# Side-chain swaps in a nanobody modelled against a Micrurus three-finger toxin

The surface that the nanobody covered on three-finger toxin 2 from Micrurus was a largely hydrophobic stretch of β-strands, bordered by charged residues and the toxin's C-terminal tail. All structures and binding effects described here were computed by evaluating modelled interfaces, and none was measured.

Target sequence: MKTLLLTMAMVGFMCLESVHTRICIGLGRWLYVSPVKCLEGENLCYSAFKMNPVFGIEQIRGCTKDCTYPEPVLSIECCSTDKCNDLL

Starting nanobody (VHH): QVQLQESGGGLVQAGGSLRLSCAASGNTSSIKVTGWYRQAPGKERELVAGISNVGNTDYADSVKGRFTISRDNAKNTVYLQMNSLKPEDTAVYYCAVWVRPGRPGSGAPEYWGQGTQVTVSS

Residues are numbered sequentially along each chain, without an antibody numbering scheme. The covered surface included the target's Phe49, Met51, Ile57, Leu74 and Glu77, together with Leu87 and Leu88 in the tail. Every swap was made in the binder, and each candidate was compared with the reference, the best design up to that point.

## D58H+R100N

In the starting design, Asp58 of CDR2 lay against the target's Met51, and Arg100 of CDR3 formed a salt bridge with the target's Glu77. Placed in the reference, D58H+R100N was predicted to leave binding about where it was, and was not kept. His58 still met Met51, although the binder's Leu47 no longer did, while Asn100 gave up the bridge and rested on the target's Leu88. The new contact may have offset the losses.

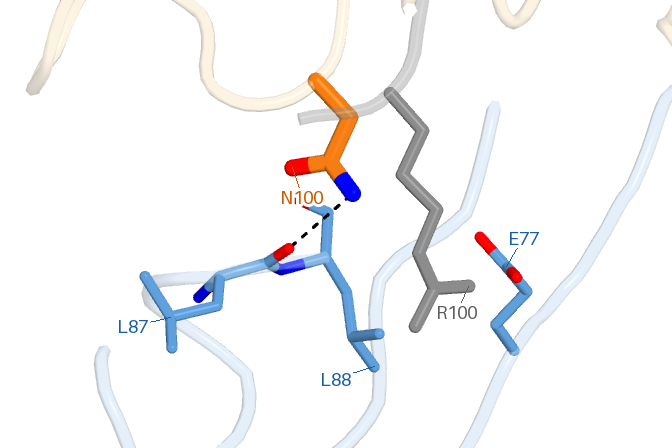
R100N beside the target's Glu77, Leu87 and Leu88, with the old side chain in gray, the new one in orange and target residues in blue. The close-ups each come from a single predicted structure, whose polar contacts are dashed; the text goes by what most predictions agree on, which may be fewer bonds.

## S52T

Ser52 of CDR2 touched the target's Leu74 and hydrogen-bonded to its backbone. The S52T variant was predicted to bind far less strongly. It could not be placed reliably on the toxin. Threonine retains the hydroxyl but adds a methyl branch, so the site may have been too tight for even this addition.

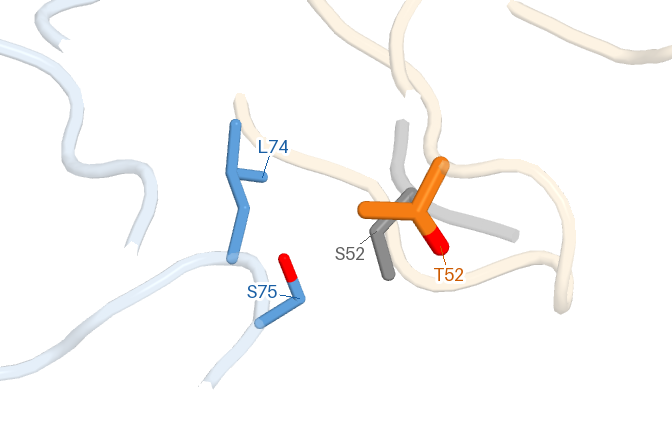
S52T near the target's Leu74 and Ser75.

## W98L

Trp98 of CDR3 covered the target's Phe49 and Ile57. The W98L mutant was expected to bind less avidly than the reference. Leucine reached the same hydrophobic residues, but the binder's Arg100 lost its bridge to the target's Glu77 and approached the target's Arg61. The smaller side chain may have let the loop shift, bringing like charges together.

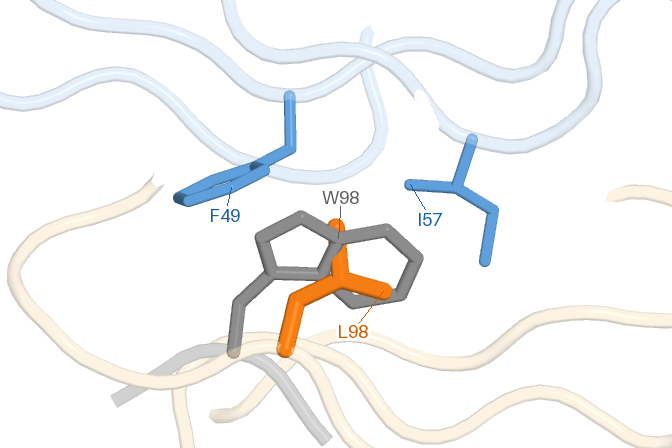
W98L with the target's Phe49 and Ile57.

## V33L

Val33 of CDR1 also sat against the target's Phe49 and Ile57. V33L was likely a major setback. No dependable binding arrangement emerged. Since both residues are hydrophobic, shape was the more plausible cause, with the longer leucine unable to fit where the compact valine had.

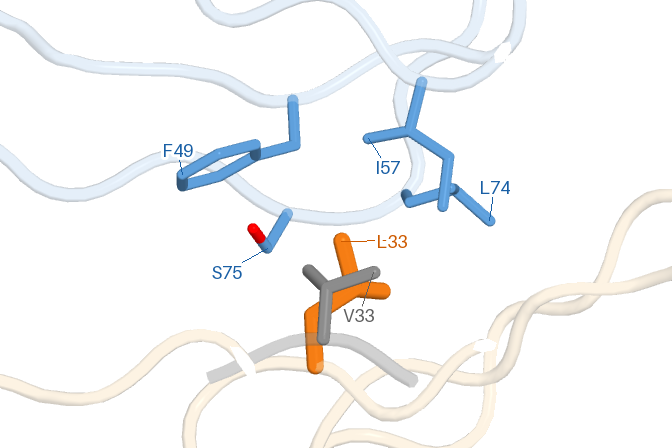
V33L among the target's Phe49, Ile57, Leu74 and Ser75.

## V54T+R100H

Val54 of CDR2 only grazed the target's Leu74 and Ser75, while Arg100 paired with the target's Glu77. Together, the swaps shifted predicted binding unfavorably. Thr54 remained peripheral, and His100 traded the salt bridge for contact with the target's Leu88 and a hydrogen bond to the backbone of its Leu87. The lost charge may have contributed, but the Asn100 candidate had tolerated that loss, and neither swap was tested alone.

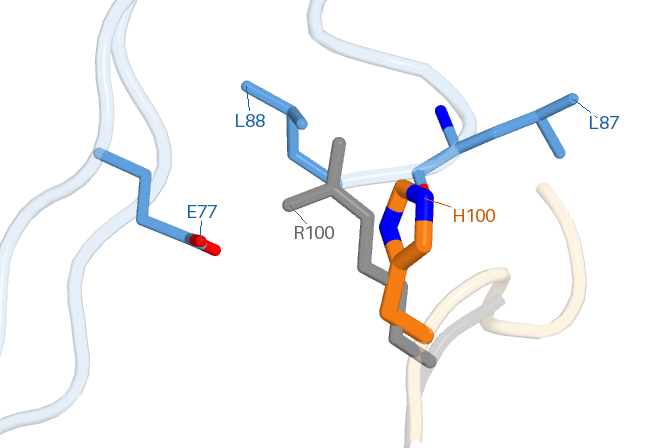
R100H near the target's Glu77, Leu87 and Leu88.

## D58Y

This candidate replaced only Asp58, the CDR2 neighbor of the target's Met51. The D58Y variant was computed to bind about as strongly as the reference, which remained the starting design. Tyrosine lay against Met51, a reasonable partner for an aromatic ring, but the binder's Leu47 lost its own contact with that methionine. The two effects may have cancelled.

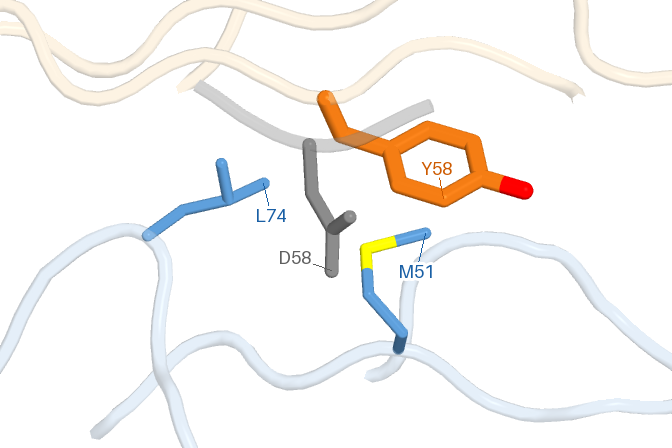
D58Y with the target's Met51 and Leu74.

## W98L+G102Q

The swap of Trp98, over the target's Phe49 and Ile57, was now joined by one at Gly102, a CDR3 residue that brushed the target's Leu87 and Leu88. The double mutant was expected to bind more avidly and became the reference.

Leu98 preserved the hydrophobic contacts, and Gln102 only skimmed Leu87. The gains lay elsewhere: the binder's Val33 reached the target's Leu74, its Pro101 reached Leu88, and its Gly105 backbone hydrogen-bonded to the target's Asp86. Because W98L alone had fared worse, Gln102 appeared to matter in this pairing, perhaps by restricting a loop that glycine had left flexible.

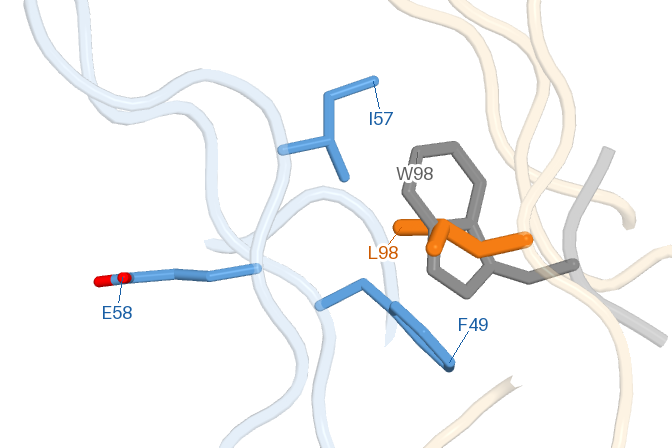
W98L beside the target's Phe49, Ile57 and Glu58.

## S52R+G107A

Ser52 held the backbone of the target's Leu74, and Gly107 of CDR3 lay at the fringe of the target's Gln59 and Arg61. S52R+G107A was likely a severe setback. The model found no convincing complex. A bulky arginine would be expected to crowd a site that had not accommodated threonine, although the alanine's share could not be separated.

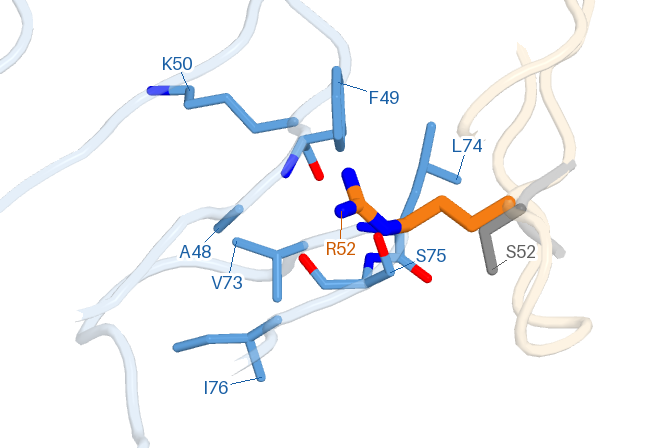
S52R, with the variant laid onto the earlier design's pose, among the target's Phe49, Val73, Leu74 and Ser75.

## G35Y+P104F

Gly35 of CDR1 made slight contact with the target's Ile57, as did Pro104 of CDR3 with the target's Asp86 and Leu87. Placed in the reference, G35Y+P104F moved predicted binding in an unfavorable direction. The nanobody adopted a different pose. Tyr35 leaned on the target's Trp30 and hydrogen-bonded to its backbone, while Phe104 met the target's Ser34 and Pro35 and formed a main-chain hydrogen bond with the target's Val33. One or both rings may have been too large for the earlier fit.

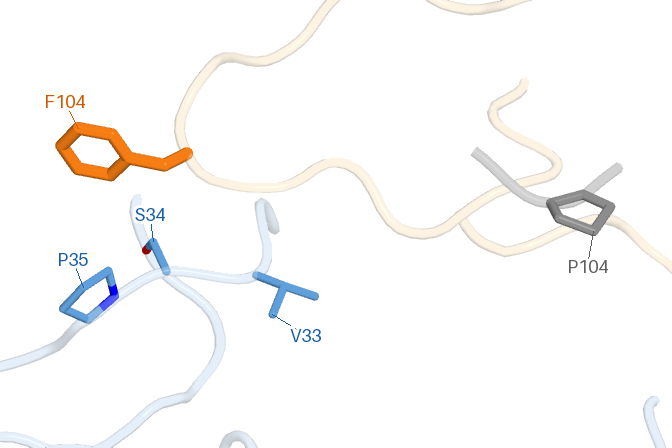
P104F, with the old binder laid onto the new pose, near the target's Val33, Ser34 and Pro35.

## D58Y, in the Leu98 and Gln102 background

Asp58, still against the target's Met51, was again exchanged for tyrosine. This variant was predicted to bind more strongly, and it became the reference. Tyr58 contacted Met51 as before, but this time the binder's Leu47 was not displaced from it. An aromatic ring suits a methionine better than a carboxylate does, and the altered CDR3 may have seated the binder so that this advantage came without a cost.

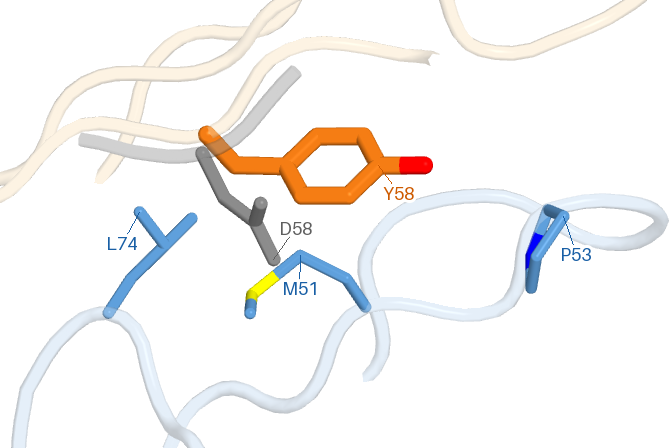
D58Y near the target's Met51, Pro53 and Leu74.

## G107V

Gly107 had only glancing contact with the target's Gln59 and Arg61. The G107V mutant was expected to bind much as the reference did, and was not retained. Valine additionally brushed the target's Leu27, Trp30 and Val33, and the backbone of the binder's Ser106 hydrogen-bonded to Arg61. However, the binder's Arg100 lost its bridge to the target's Glu77, and its Pro104 left the target's Leu87. The loop seemed to have exchanged one set of contacts for another of similar worth.

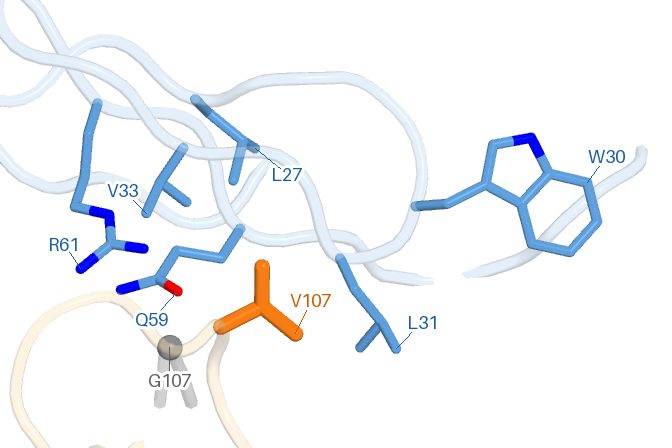
G107V among the target's Leu27, Trp30, Val33, Gln59 and Arg61.

## V54G+G107V

Both replaced residues were marginal, Val54 beside the target's Leu74 and Ser75, and Gly107 beside its Gln59 and Arg61. The combination was likely a wash, and the reference stood. Gly54 had no lasting contact, and CDR3 made the same main trades as with G107V alone. The hydrogen bond from the binder's Ser52 to Leu74 also disappeared without evident cost, suggesting that the size of serine mattered more than that bond.

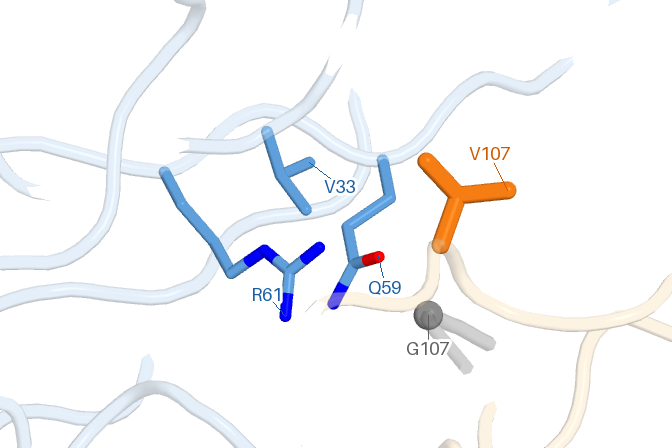
G107V with the target's Val33, Gln59 and Arg61.

## T34M

Thr34 of CDR1 lay just within reach of the target's Ile57. Placed in the reference, T34M shifted computed binding unfavorably. Methionine touched Ile57 just as faintly, so the contacts did not explain the decline. This position usually points into the nanobody's core, where a longer side chain might have disturbed the support for CDR1.

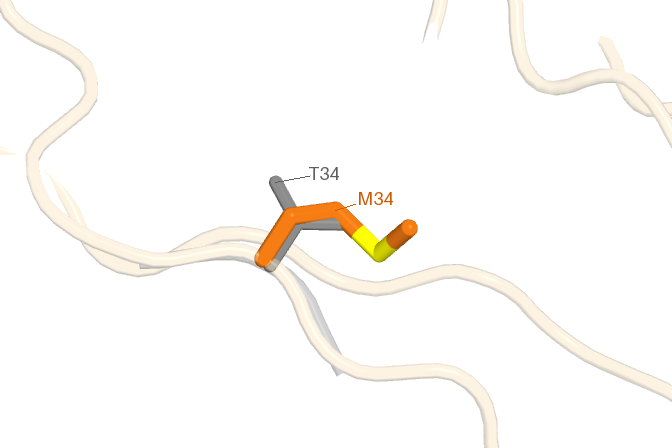
T34M, with no target residue close enough to be drawn.

## G50I+P101V

Gly50 of CDR2 sat lightly against the target's Ile57 and Leu74, and Pro101 of CDR3 rested on the target's Leu87 and Leu88. The G50I+P101V variant was predicted to bind much less strongly. Its position on the toxin was left uncertain. Isoleucine may have demanded space that glycine had left free, or removing proline may have loosened the loop at the tail.

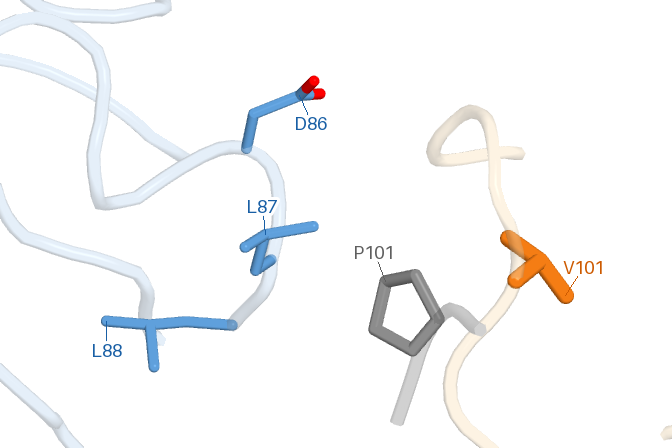
P101V beside the target's Asp86, Leu87 and Leu88.

## P109E

Pro109 of CDR3 made no persistent contact with the toxin. The P109E mutant was expected to bind about as avidly as the reference, and was set aside. Glutamate likewise stayed clear of the target. The binder's Arg100 lost its bridge to the target's Glu77, again suggesting that this pairing was dispensable.

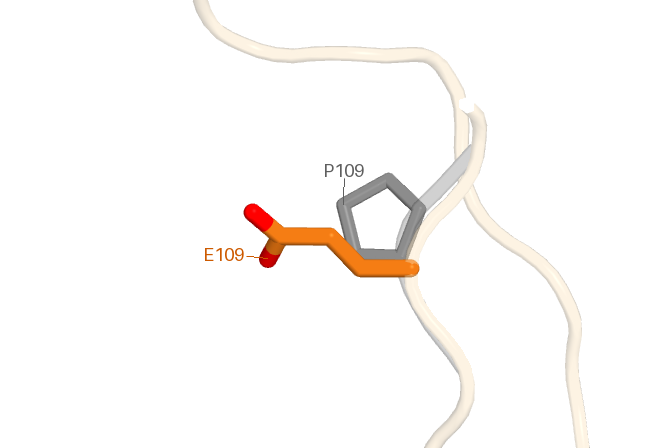
P109E, with no target residue near enough to be shown.

## S29G

Ser29 of CDR1 also lay outside the interface. S29G was likely a wash and was not carried forward. Glycine neither made nor disturbed any contact, as would be expected of a position away from the toxin.

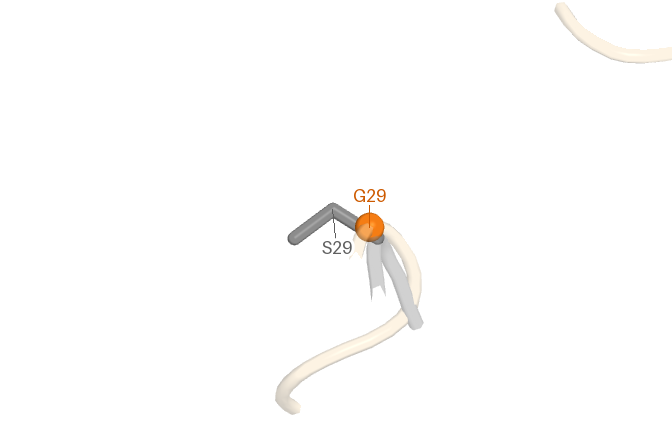
S29G, with no target residue within drawing distance.

## L98W+G107T

This candidate restored tryptophan in place of Leu98, over the target's Phe49 and Ile57, and replaced Gly107 near the target's Gln59 and Arg61. The pair shifted predicted binding sharply for the worse. Trp98 still covered Phe49 and Ile57, while Thr107 made no stable contact. In the binder's framework, Tyr37 lost its contact with the target's Gly56 and its hydrogen bond to the Ile57 backbone, and Leu47 parted from the target's Met51. The larger ring may have pried the framework away, although threonine could also have contributed.

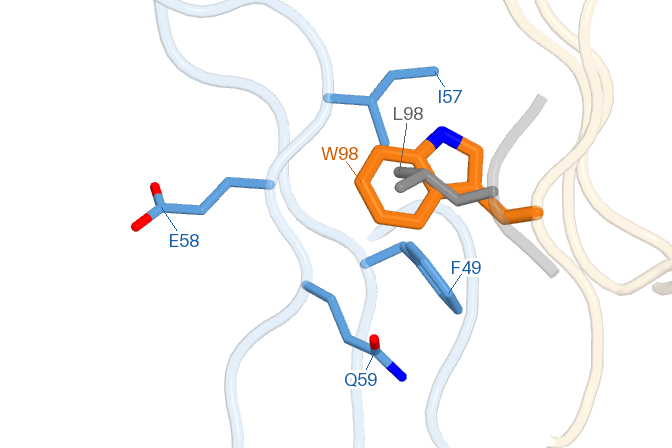
L98W with the target's Phe49, Ile57, Glu58 and Gln59.

## Y58I+R100W

Tyr58 lay on the target's Met51, while Arg100 bridged to the target's Glu77 and hydrogen-bonded to the backbone of its Leu87. The Y58I+R100W variant was computed to bind far less strongly. No trustworthy complex was obtained. Branched isoleucine may have fitted poorly against Met51, or tryptophan may have been too bulky beside the tail.

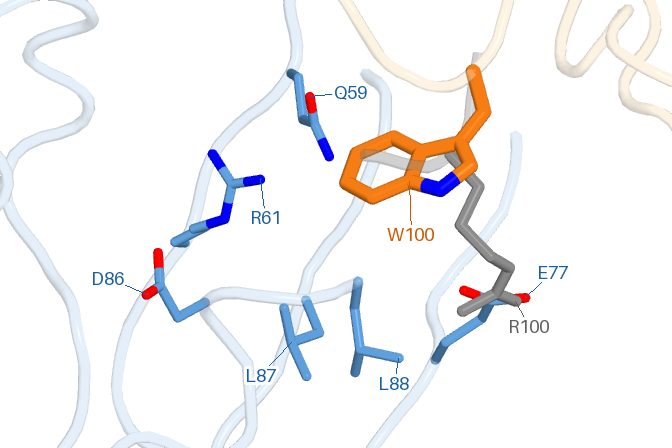
R100W among the target's Gln59, Arg61, Glu77, Asp86, Leu87 and Leu88.

## The final design and the target's preferences

The best design carried D58Y+W98L+G102Q. It had a confidently modelled interface and was predicted to bind far better than the starting nanobody.

Final sequence: QVQLQESGGGLVQAGGSLRLSCAASGNTSSIKVTGWYRQAPGKERELVAGISNVGNTYYADSVKGRFTISRDNAKNTVYLQMNSLKPEDTAVYYCAVLVRPQRPGSGAPEYWGQGTQVTVSS

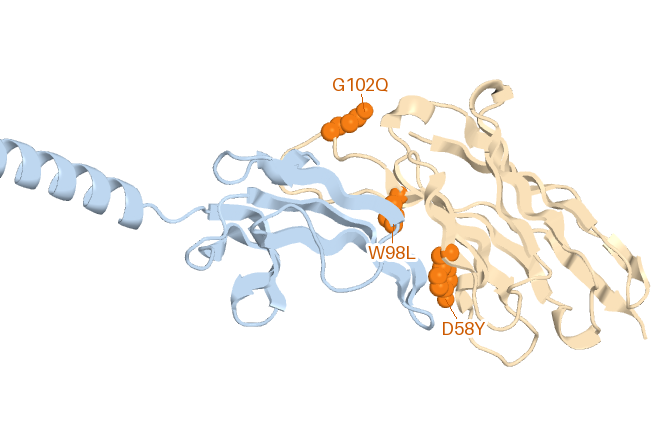
The whole final complex, with the target in pale blue, the binder in pale orange and the side chains that differ from the start as orange spheres.

The predictions favored close-fitting hydrophobic side chains over the target's Phe49 and Ile57: valine at binder position 33, and leucine at 98 when accompanied by Gln102. In that background they favored tyrosine at 58 against the target's Met51. The framework shared this surface, with Leu47 on the target's Met51, Gly56 and Ile57, and Tyr37 bonded to the Ile57 backbone.

At the edges, small polar residues suited the backbone of the target's Leu74, which was held by the binder's Ser52 and Asn56. CDR3 gripped the tail leucines through Pro101 and Pro104, and its backbone bonded to the target's Asp86 at Gly105 and to the target's Gln59 at Ala108. The binder's Lys32 and Arg100 complemented the target's Glu77, although the Arg100 bridge was repeatedly lost at little predicted cost. Binder positions 29 and 109 tolerated the swaps tried.

The predictions most clearly disfavored enlarging the binder's Val33, Thr34 or Ser52. They also argued against added bulk at positions 35, 50, 100 and 104 and against removing Pro101, although that evidence came only from paired swaps.